# Side-chain replacements in a nanobody against a mycobacterial kinase

How does a binder grip a surface where aromatic and aliphatic side chains lie among charged groups and exposed backbone? It has to cover the greasy parts without stranding the polar ones. A nanobody (VHH) faces that problem here, on the helices and strands of a serine/threonine protein kinase from Mycobacterium.

Target sequence: MKCTQNNDANGPTVSAYGLYADAAGTKNAFANFTTTFKIQDCPGGKASPGNWWHTADPNTILGQIACGIYKDNEPQVMWSNEQTFVFALIAGQPQGPDLDALYQWWAKHS

Starting nanobody: QVQLVESGGGLVQPGRSLRLSCAASGYTGSLLFMAWYRQAPGKQRELVASIIVTGRTDYADSVKGRFTISRDNGKNTVYLQMNSLKPEDTAVYYCNVNFGGYWGQGTQVTVSS

Backbone model:
């Protein structure tokens, strides 16, 4: 499974994922990827990087999420799932979707 | 299972060009980040150039304007075009993808009169 374009009209311009051998590799990937753009709080003042979980199971931390903008014009959301060993990235464009739209997309599809 | 194979190195005179290739295999999913590093004898491995899935590239100051990183999205291959080579560029060149822990053997680049 691979992804370079998203067909949702309000969705990311780029969506992509990588798979790792284990949770440790996934954690390392997340830490390194978050150095590639300027991190800011996620919408609603939420921590970036921060932990994430499904609402139905709040005691199970699935991974980390970070929000940010590259060069003041390319919003990005990055996250990991340490149980599936996946790192994922979605990005927008200067005209949209903006960071809020990317974050809402992530919340709906994760 | 992830394997990285670098090629294209060689001995060249100053001012000449080389093009390095890195073939990546054993991946599931996308090549989100691809980079070239180099290591000269007695020195630590240093980042030379990188490209992320969004198309952004970054370069070490010592190679800006001379080196160009590119990728073939239809193939799991990253390239480094090295122009105006200098003796200081002499090193073993390695690629790495997705900040993984796997490294290949590298390819030697020697720039000498």
């Amino acid at each position: 499974m691979k992804c370079t374009q998203n067909n949702d009209a309000n969705g990311p311009t780029v969506s992509a994922y990588g798979l790792y051998a284990d949770a440790a590799g996934t954690k390392n990937a997340f830490a390194n990827f978050t150095t590639t753009f300027k991190i800011q709080d996620c919408p609603g003042g939420k921590a970036s990087p921060g932990n994430w979980w499904h609402t139905a199971d709040p005691n199970t931390i699935l991974g980390q999420i970070a929000c940010g903008i590259y060069k003041d014009n390319e919003p990005q959301v990055m996250w990991s799932n340490e149980q599936t060993f996946v790192f994922a990235l979605i990005a927008g464009q200067p005209q949209g979707p903006d960071l809020d739209a990317l974050y809402q997309w992530w919340a709906k599809h994760s | 299972q992830v394997q990285l194979v670098e090629s294209g190195g060689g001995l060249v005179q100053p001012g000449r060009s080389l093009r390095l290739s890195c073939a990546a295999s054993g991946y599931t999913g996308s090549l989100l980040f691809m980079a070239w590093y180099r290591q000269a004898p007695g020195k630590q491995r240093e980042l030379v150039a990188s490209i992320i899935v969004t198309g952004r590239t970054d370069y070490a100051d010592s190679v800006k304007g001379r080196f160009t990183i590119s990728r073939d999205n239809g193939k799991n291959t990253v390239y480094l075009q090295m122009n105006s080579l200098k003796p200081e560029d002499t090193a073993v060149y390695y690629c790495n993808v997705n900040f993984g822990g796997y490294w290949g053997q590298g390819t030697q680049v020697t720039v000498s009169s």

All structures and binding outcomes are computed predictions, not measurements. Numbering runs sequentially along each chain, following no antibody scheme. Each variant is built from the current lead and compared with it.

## Y to D at position 102

Binder Y102, in CDR3, makes no lasting contact with the target. Does aspartate here bind better or worse?

Better; predicted binding improves, and this variant becomes the current lead. D102 makes no lasting contact either. In CDR2, however, binder I52 now meets target Y70, while binder R56 rests against target K71 and binder D58 forms a salt bridge with it. The contacts do not explain how the replacement brings this about.

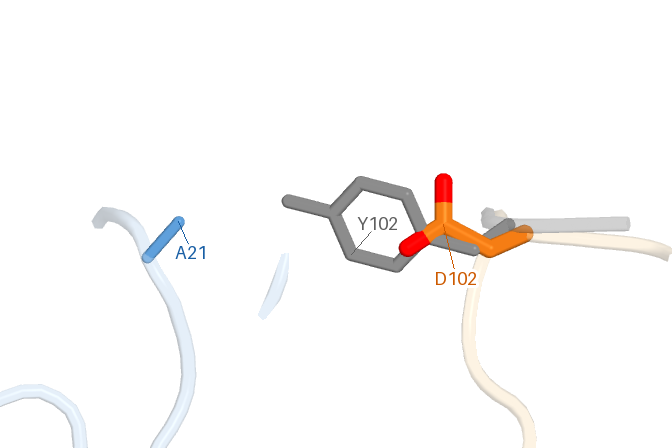
Y to D at position 102 near target A21, with the old side chain gray, the new one orange and target residues blue. Throughout, dashed lines are the polar contacts of just the one model drawn; a bond that most other predictions lack is treated as absent in the text.

## F to Y at position 99

Binder F99, in CDR3, lies against target helix residues N32, F33 and T36. Does tyrosine make the nanobody stick better?

No, predicted binding is far worse, and no reliable pose emerges. Tyrosine adds only a hydroxyl, which may lack room or a hydrogen-bond partner here.

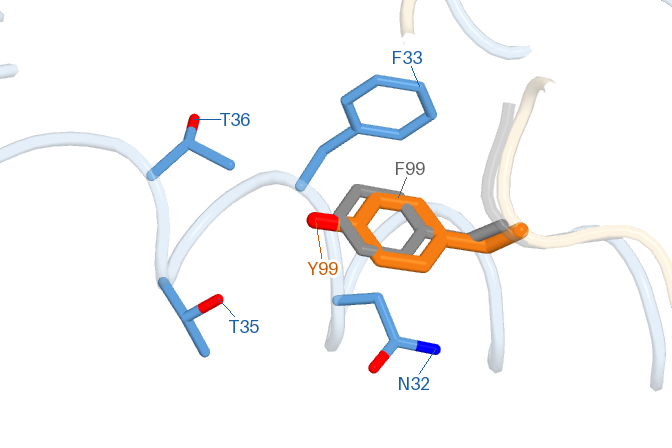
F to Y at position 99, with target N32, F33, T35 and T36.

## N to L at position 98

Binder N98, in CDR3, hydrogen-bonds through its backbone to target Y20 and touches target F33. What does leucine do to binding?

Modelled binding falls sharply, leaving the complex uncertain. Leucine has the same backbone groups, so the asparagine side chain may help shape the loop.

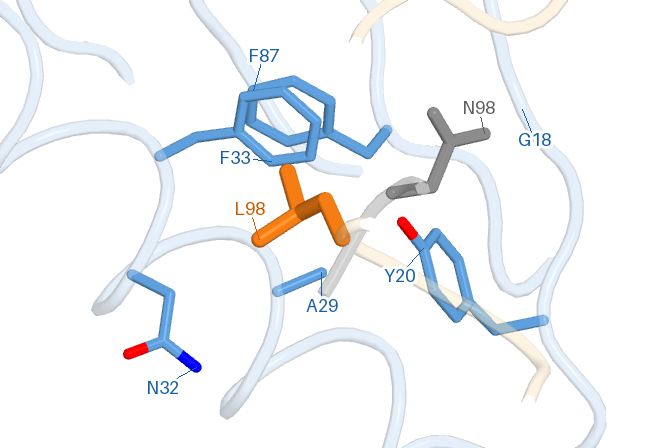
N to L at position 98, overlaid on the earlier pose, with target Y20, F33 and neighbors.

## G to D at position 29, L to P at position 32, F to Y at position 99

In CDR1, binder G29 grazes target Y17, and binder L32 nestles among target A16, Y17, F33 and F87. Binder F99 covers target N32, F33 and T36. Do these replacements help or hurt?

They hurt badly in the prediction, which gives no dependable pose. Y99 is already damaging alone, so the effects of aspartate and proline remain unknown.

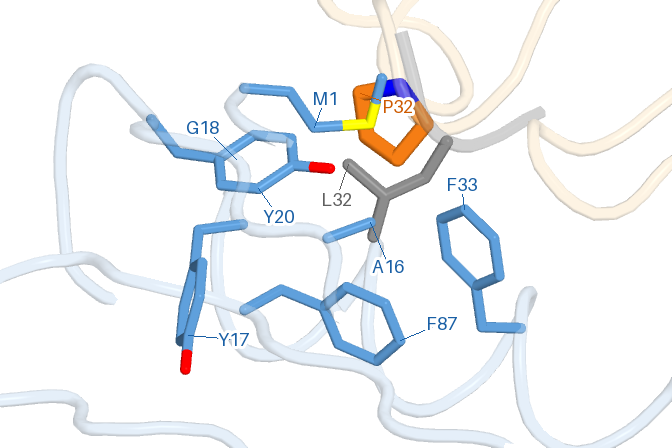
L to P at position 32, with target A16, Y17, F33, F87 and neighbors.

## T to V at position 28, L to V at position 32, R to Y at position 56

Binder T28, in CDR1, touches target L19, and binder L32 meets target A16, Y17, F33 and F87. Binder R56, in CDR2, lies along target Y70 and K71, hydrogen-bonding to N73 and pairing with E74. Does this combination tighten the grip?

No, expected binding is much weaker, with no trustworthy placement. Valine may underfill the space at position 32, but no single replacement can be blamed.

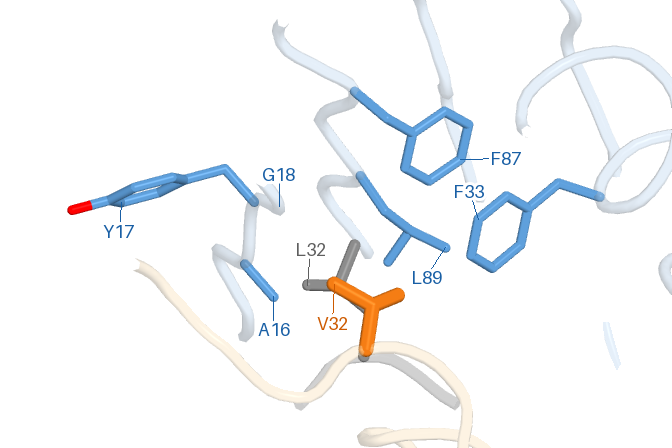
L to V at position 32, with target A16, Y17, G18, F33, F87 and L89.

## T to R at position 28

Binder T28 rests on target strand residue L19. What is the consequence of arginine here?

Predicted binding is reduced, so threonine stays. R28 still touches target L19 and adds a hydrogen bond between their backbones. However, binder T54 loses its packing and hydrogen bond with target E74, and binder R56 stops packing against target K71. These CDR2 losses probably outweigh the local gain.

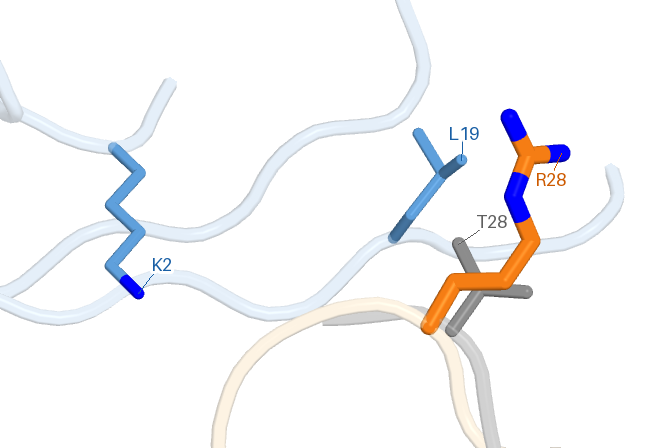
T to R at position 28, with target K2 and L19.

## F to I at position 99

The ring of binder F99 spans target N32, F33 and T36. Would isoleucine bind better or worse?

Far worse, by prediction, and the nanobody finds no convincing position. Isoleucine is hydrophobic too, which suggests that the helix needs the ring's size or flat shape.

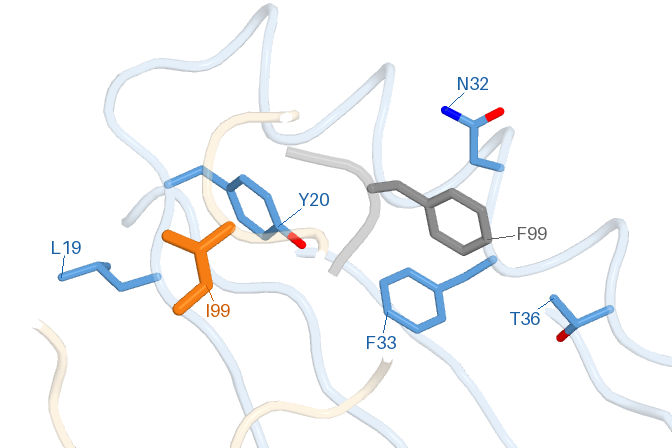
F to I at position 99, overlaid on the earlier pose, with target N32, F33, T36 and neighbors.

## S to Y at position 30, R to V at position 56, T to W at position 57

Binder S30 (CDR1) and T57 (CDR2) make backbone hydrogen bonds to target Y17 and K71, respectively. Binder R56 engages target Y70, K71, N73 and E74. Does this variant hold on better?

No, computed binding drops steeply, without a reliable pose. The new aromatics may crowd the interface, or valine may cover too little; their effects cannot be separated.

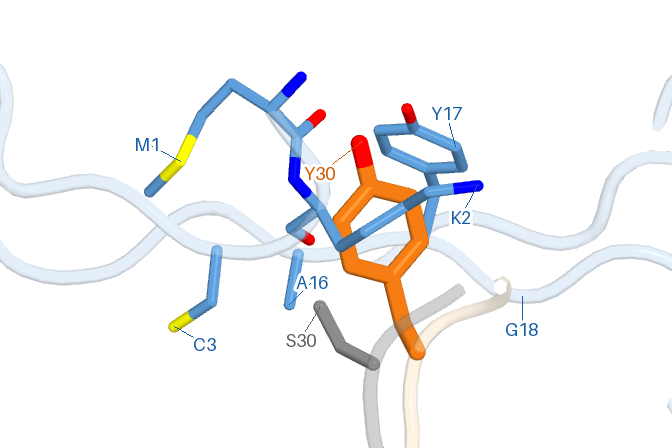
S to Y at position 30, overlaid on the earlier pose, with target A16, Y17 and neighbors.

## N to T at position 98

Binder N98 contacts target Y20 and F33. How does threonine, another small polar residue, affect binding?

Predicted binding is greatly reduced, and the pose is unresolved. Polarity alone appears insufficient to stand in for asparagine.

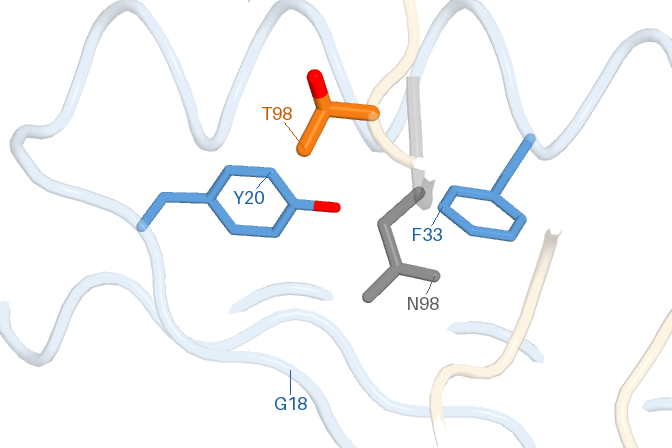
N to T at position 98, overlaid on the earlier pose, with target G18, Y20 and F33.

## Y to L at position 27, S to A at position 30, L to I at position 32

In CDR1, binder Y27 brushes target Y20, binder S30 bonds to the backbone of target Y17, and binder L32 sits among target A16, Y17, F33 and F87. Is this variant better or worse?

Better; modelled binding improves, and all three replacements join D102 in the current lead. L27 has no persistent contact. A30 keeps the backbone bond and touches target A16, while I32 retains leucine's partners and adds target L89. Binder N98 loses contact with target F33. A closer hydrophobic fit is plausible, though no replacement earns the credit alone.

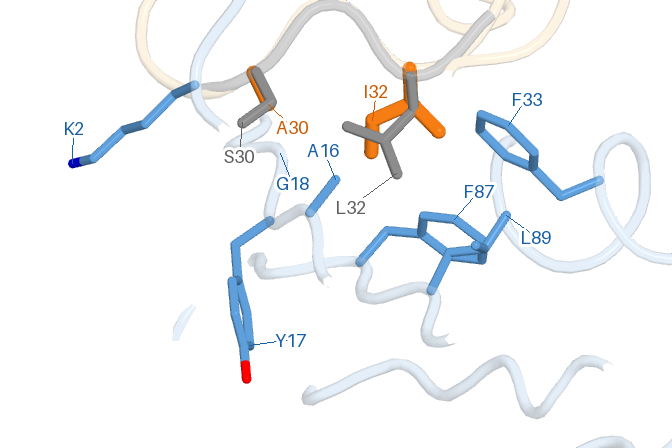
L to I at position 32 and S to A at position 30, with target A16, Y17, F33, F87, L89 and neighbors.

## R to F at position 56

Binder R56 now leans on target Y70 and hydrogen-bonds to target N73. Does phenylalanine make the nanobody stick better?

Yes, predicted binding improves, and F56 enters the current lead. Its ring lies against target Y70, K71, N73 and E74. This broad packing probably compensates for the lost hydrogen bond and for packing lost between binder A30, I52 and V53 and target A16, L89 and V14, respectively. Even charged residues offer carbon atoms for a ring to cover.

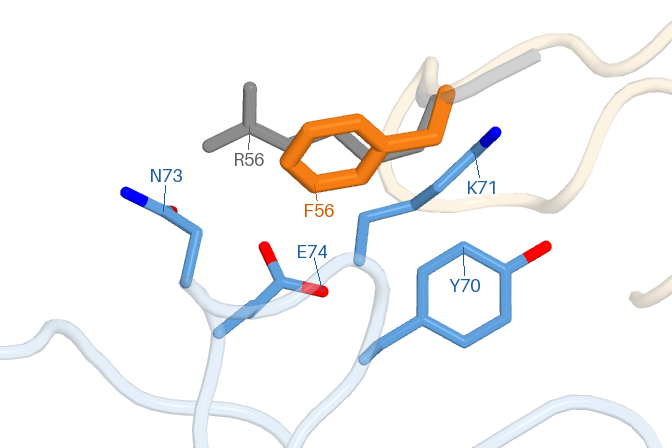
R to F at position 56, with target Y70, K71, N73 and E74.

## F to L at position 99

Binder F99 still covers target N32, F33 and T36. What follows from replacing it with leucine?

Expected binding is much reduced. L99 reaches target N32 and F33 but misses T36, and binder I32 loses target L89. Binder I52 gains target F37 and binder T57 makes a backbone hydrogen bond to target K71, but these apparently cannot make up for the missing ring.

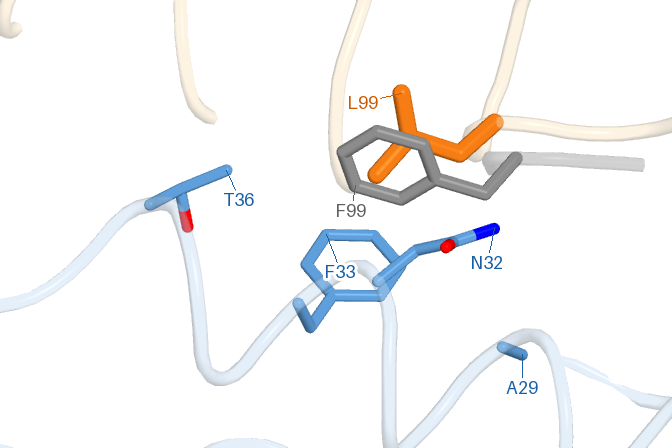
F to L at position 99, with target A29, N32, F33 and T36.

## N to K at position 98

Binder N98 now offers only its backbone hydrogen bond to target Y20. Does lysine help or hurt?

It hurts predicted binding severely, and no credible pose remains. The contacts do not explain this, though a role for asparagine in loop shape would fit.

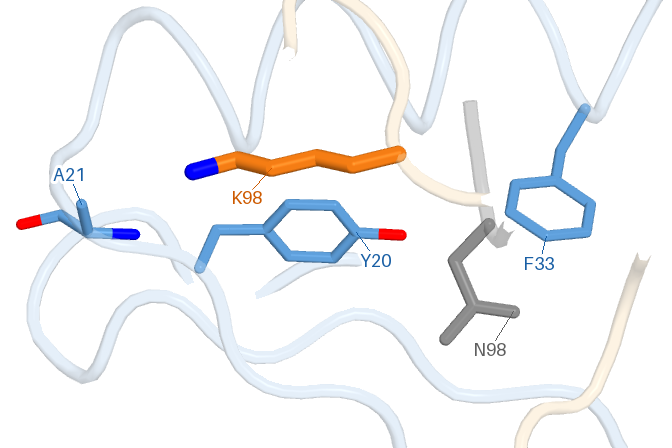
N to K at position 98, overlaid on the earlier pose, with target Y20, A21 and F33.

## A to M at position 30

Binder A30 pairs its backbone with that of target Y17. Does methionine strengthen binding?

No, computed binding stays roughly where it is, and the current lead keeps alanine. M30 preserves the hydrogen bond and reaches target C3 and A16. The cost of ordering a flexible side chain may cancel that extra packing.

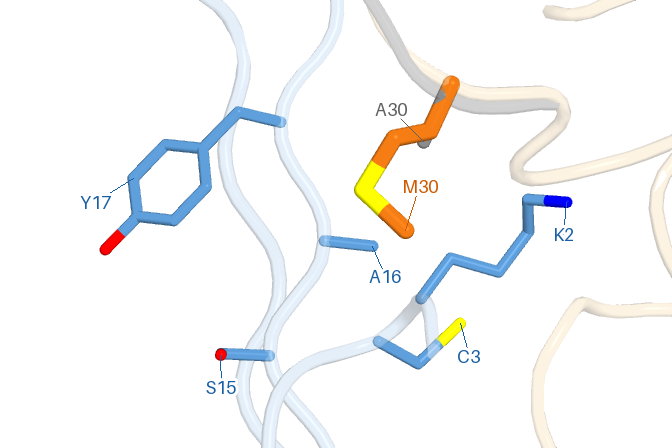
A to M at position 30, with target K2, C3, S15, A16 and Y17.

## I to T at position 52

Binder I52, in CDR2, presses against target Y70. What effect does threonine have?

Modelled binding weakens greatly, with no well-defined complex. A smaller, more polar side chain probably covers the aromatic ring poorly.

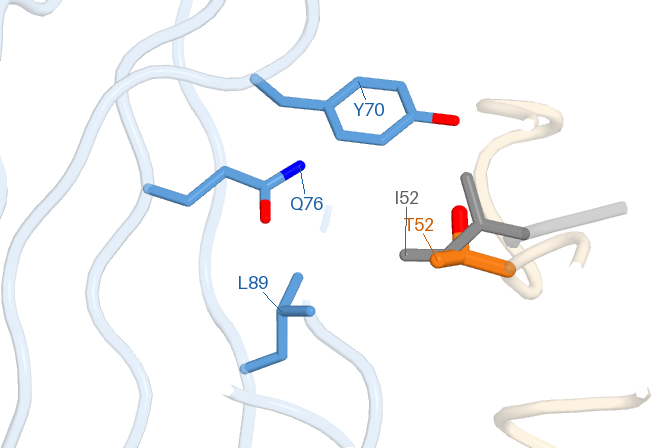
I to T at position 52, with target Y70, Q76 and L89.

## N to F at position 98

Binder N98 holds target Y20 through a backbone hydrogen bond. Would phenylalanine bind better or worse?

Far worse; predicted binding drops and the placement is uncertain. Despite the target's nearby aromatics, a ring seems unable to supply whatever geometry asparagine provides.

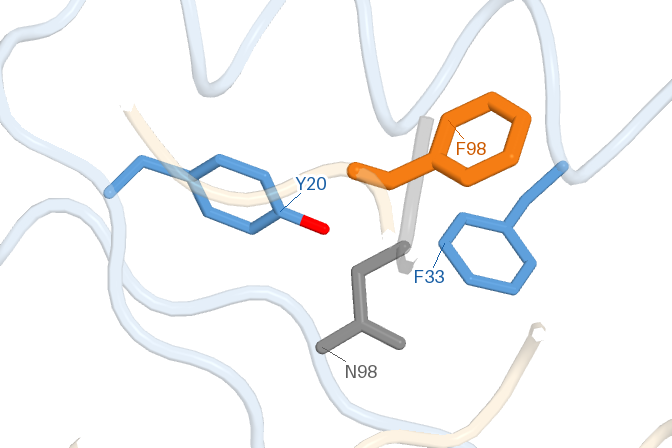
N to F at position 98, overlaid on the earlier pose, with target Y20 and F33.

## What this target asks of a binder

The best design carries L27, A30, I32, F56 and D102. It is predicted to bind far better than the starting nanobody, with a confidently modelled interface.

Final nanobody: QVQLVESGGGLVQPGRSLRLSCAASGLTGALIFMAWYRQAPGKQRELVASIIVTGFTDYADSVKGRFTISRDNGKNTVYLQMNSLKPEDTAVYYCNVNFGGDWGQGTQVTVSS

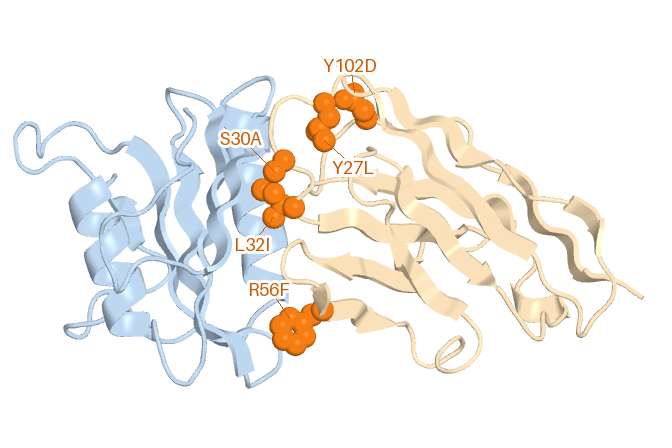
The whole final complex, with the target pale blue, the binder pale orange and side chains that differ from the start as orange spheres.

The predictions favor well-fitted hydrophobic side chains in all three loops. Binder I32 sits among target A16, Y17, F33, F87 and L89, although its benefit is seen only alongside L27 and A30. Binder I52 and F56 cover target Y70, with the ring extending over target K71, N73 and E74. Binder F99 and the untested binder F33 lie against the target's helix.

Polar contacts frame this packing: backbone hydrogen bonds from binder A30 and N98 to target Y17 and Y20, a hydrogen bond from binder T54 to target E74, and a salt bridge from binder D58 to target K71. Binder position 30 accepts alanine or methionine, and position 102 favors aspartate over tyrosine despite making no lasting contact.

In the binder, the predictions argue against arginine at 28, threonine at 52, and trading asparagine at 98 for leucine, threonine, lysine or phenylalanine. At 99 they favor keeping phenylalanine, since neither an aliphatic side chain nor a hydroxylated ring takes its place.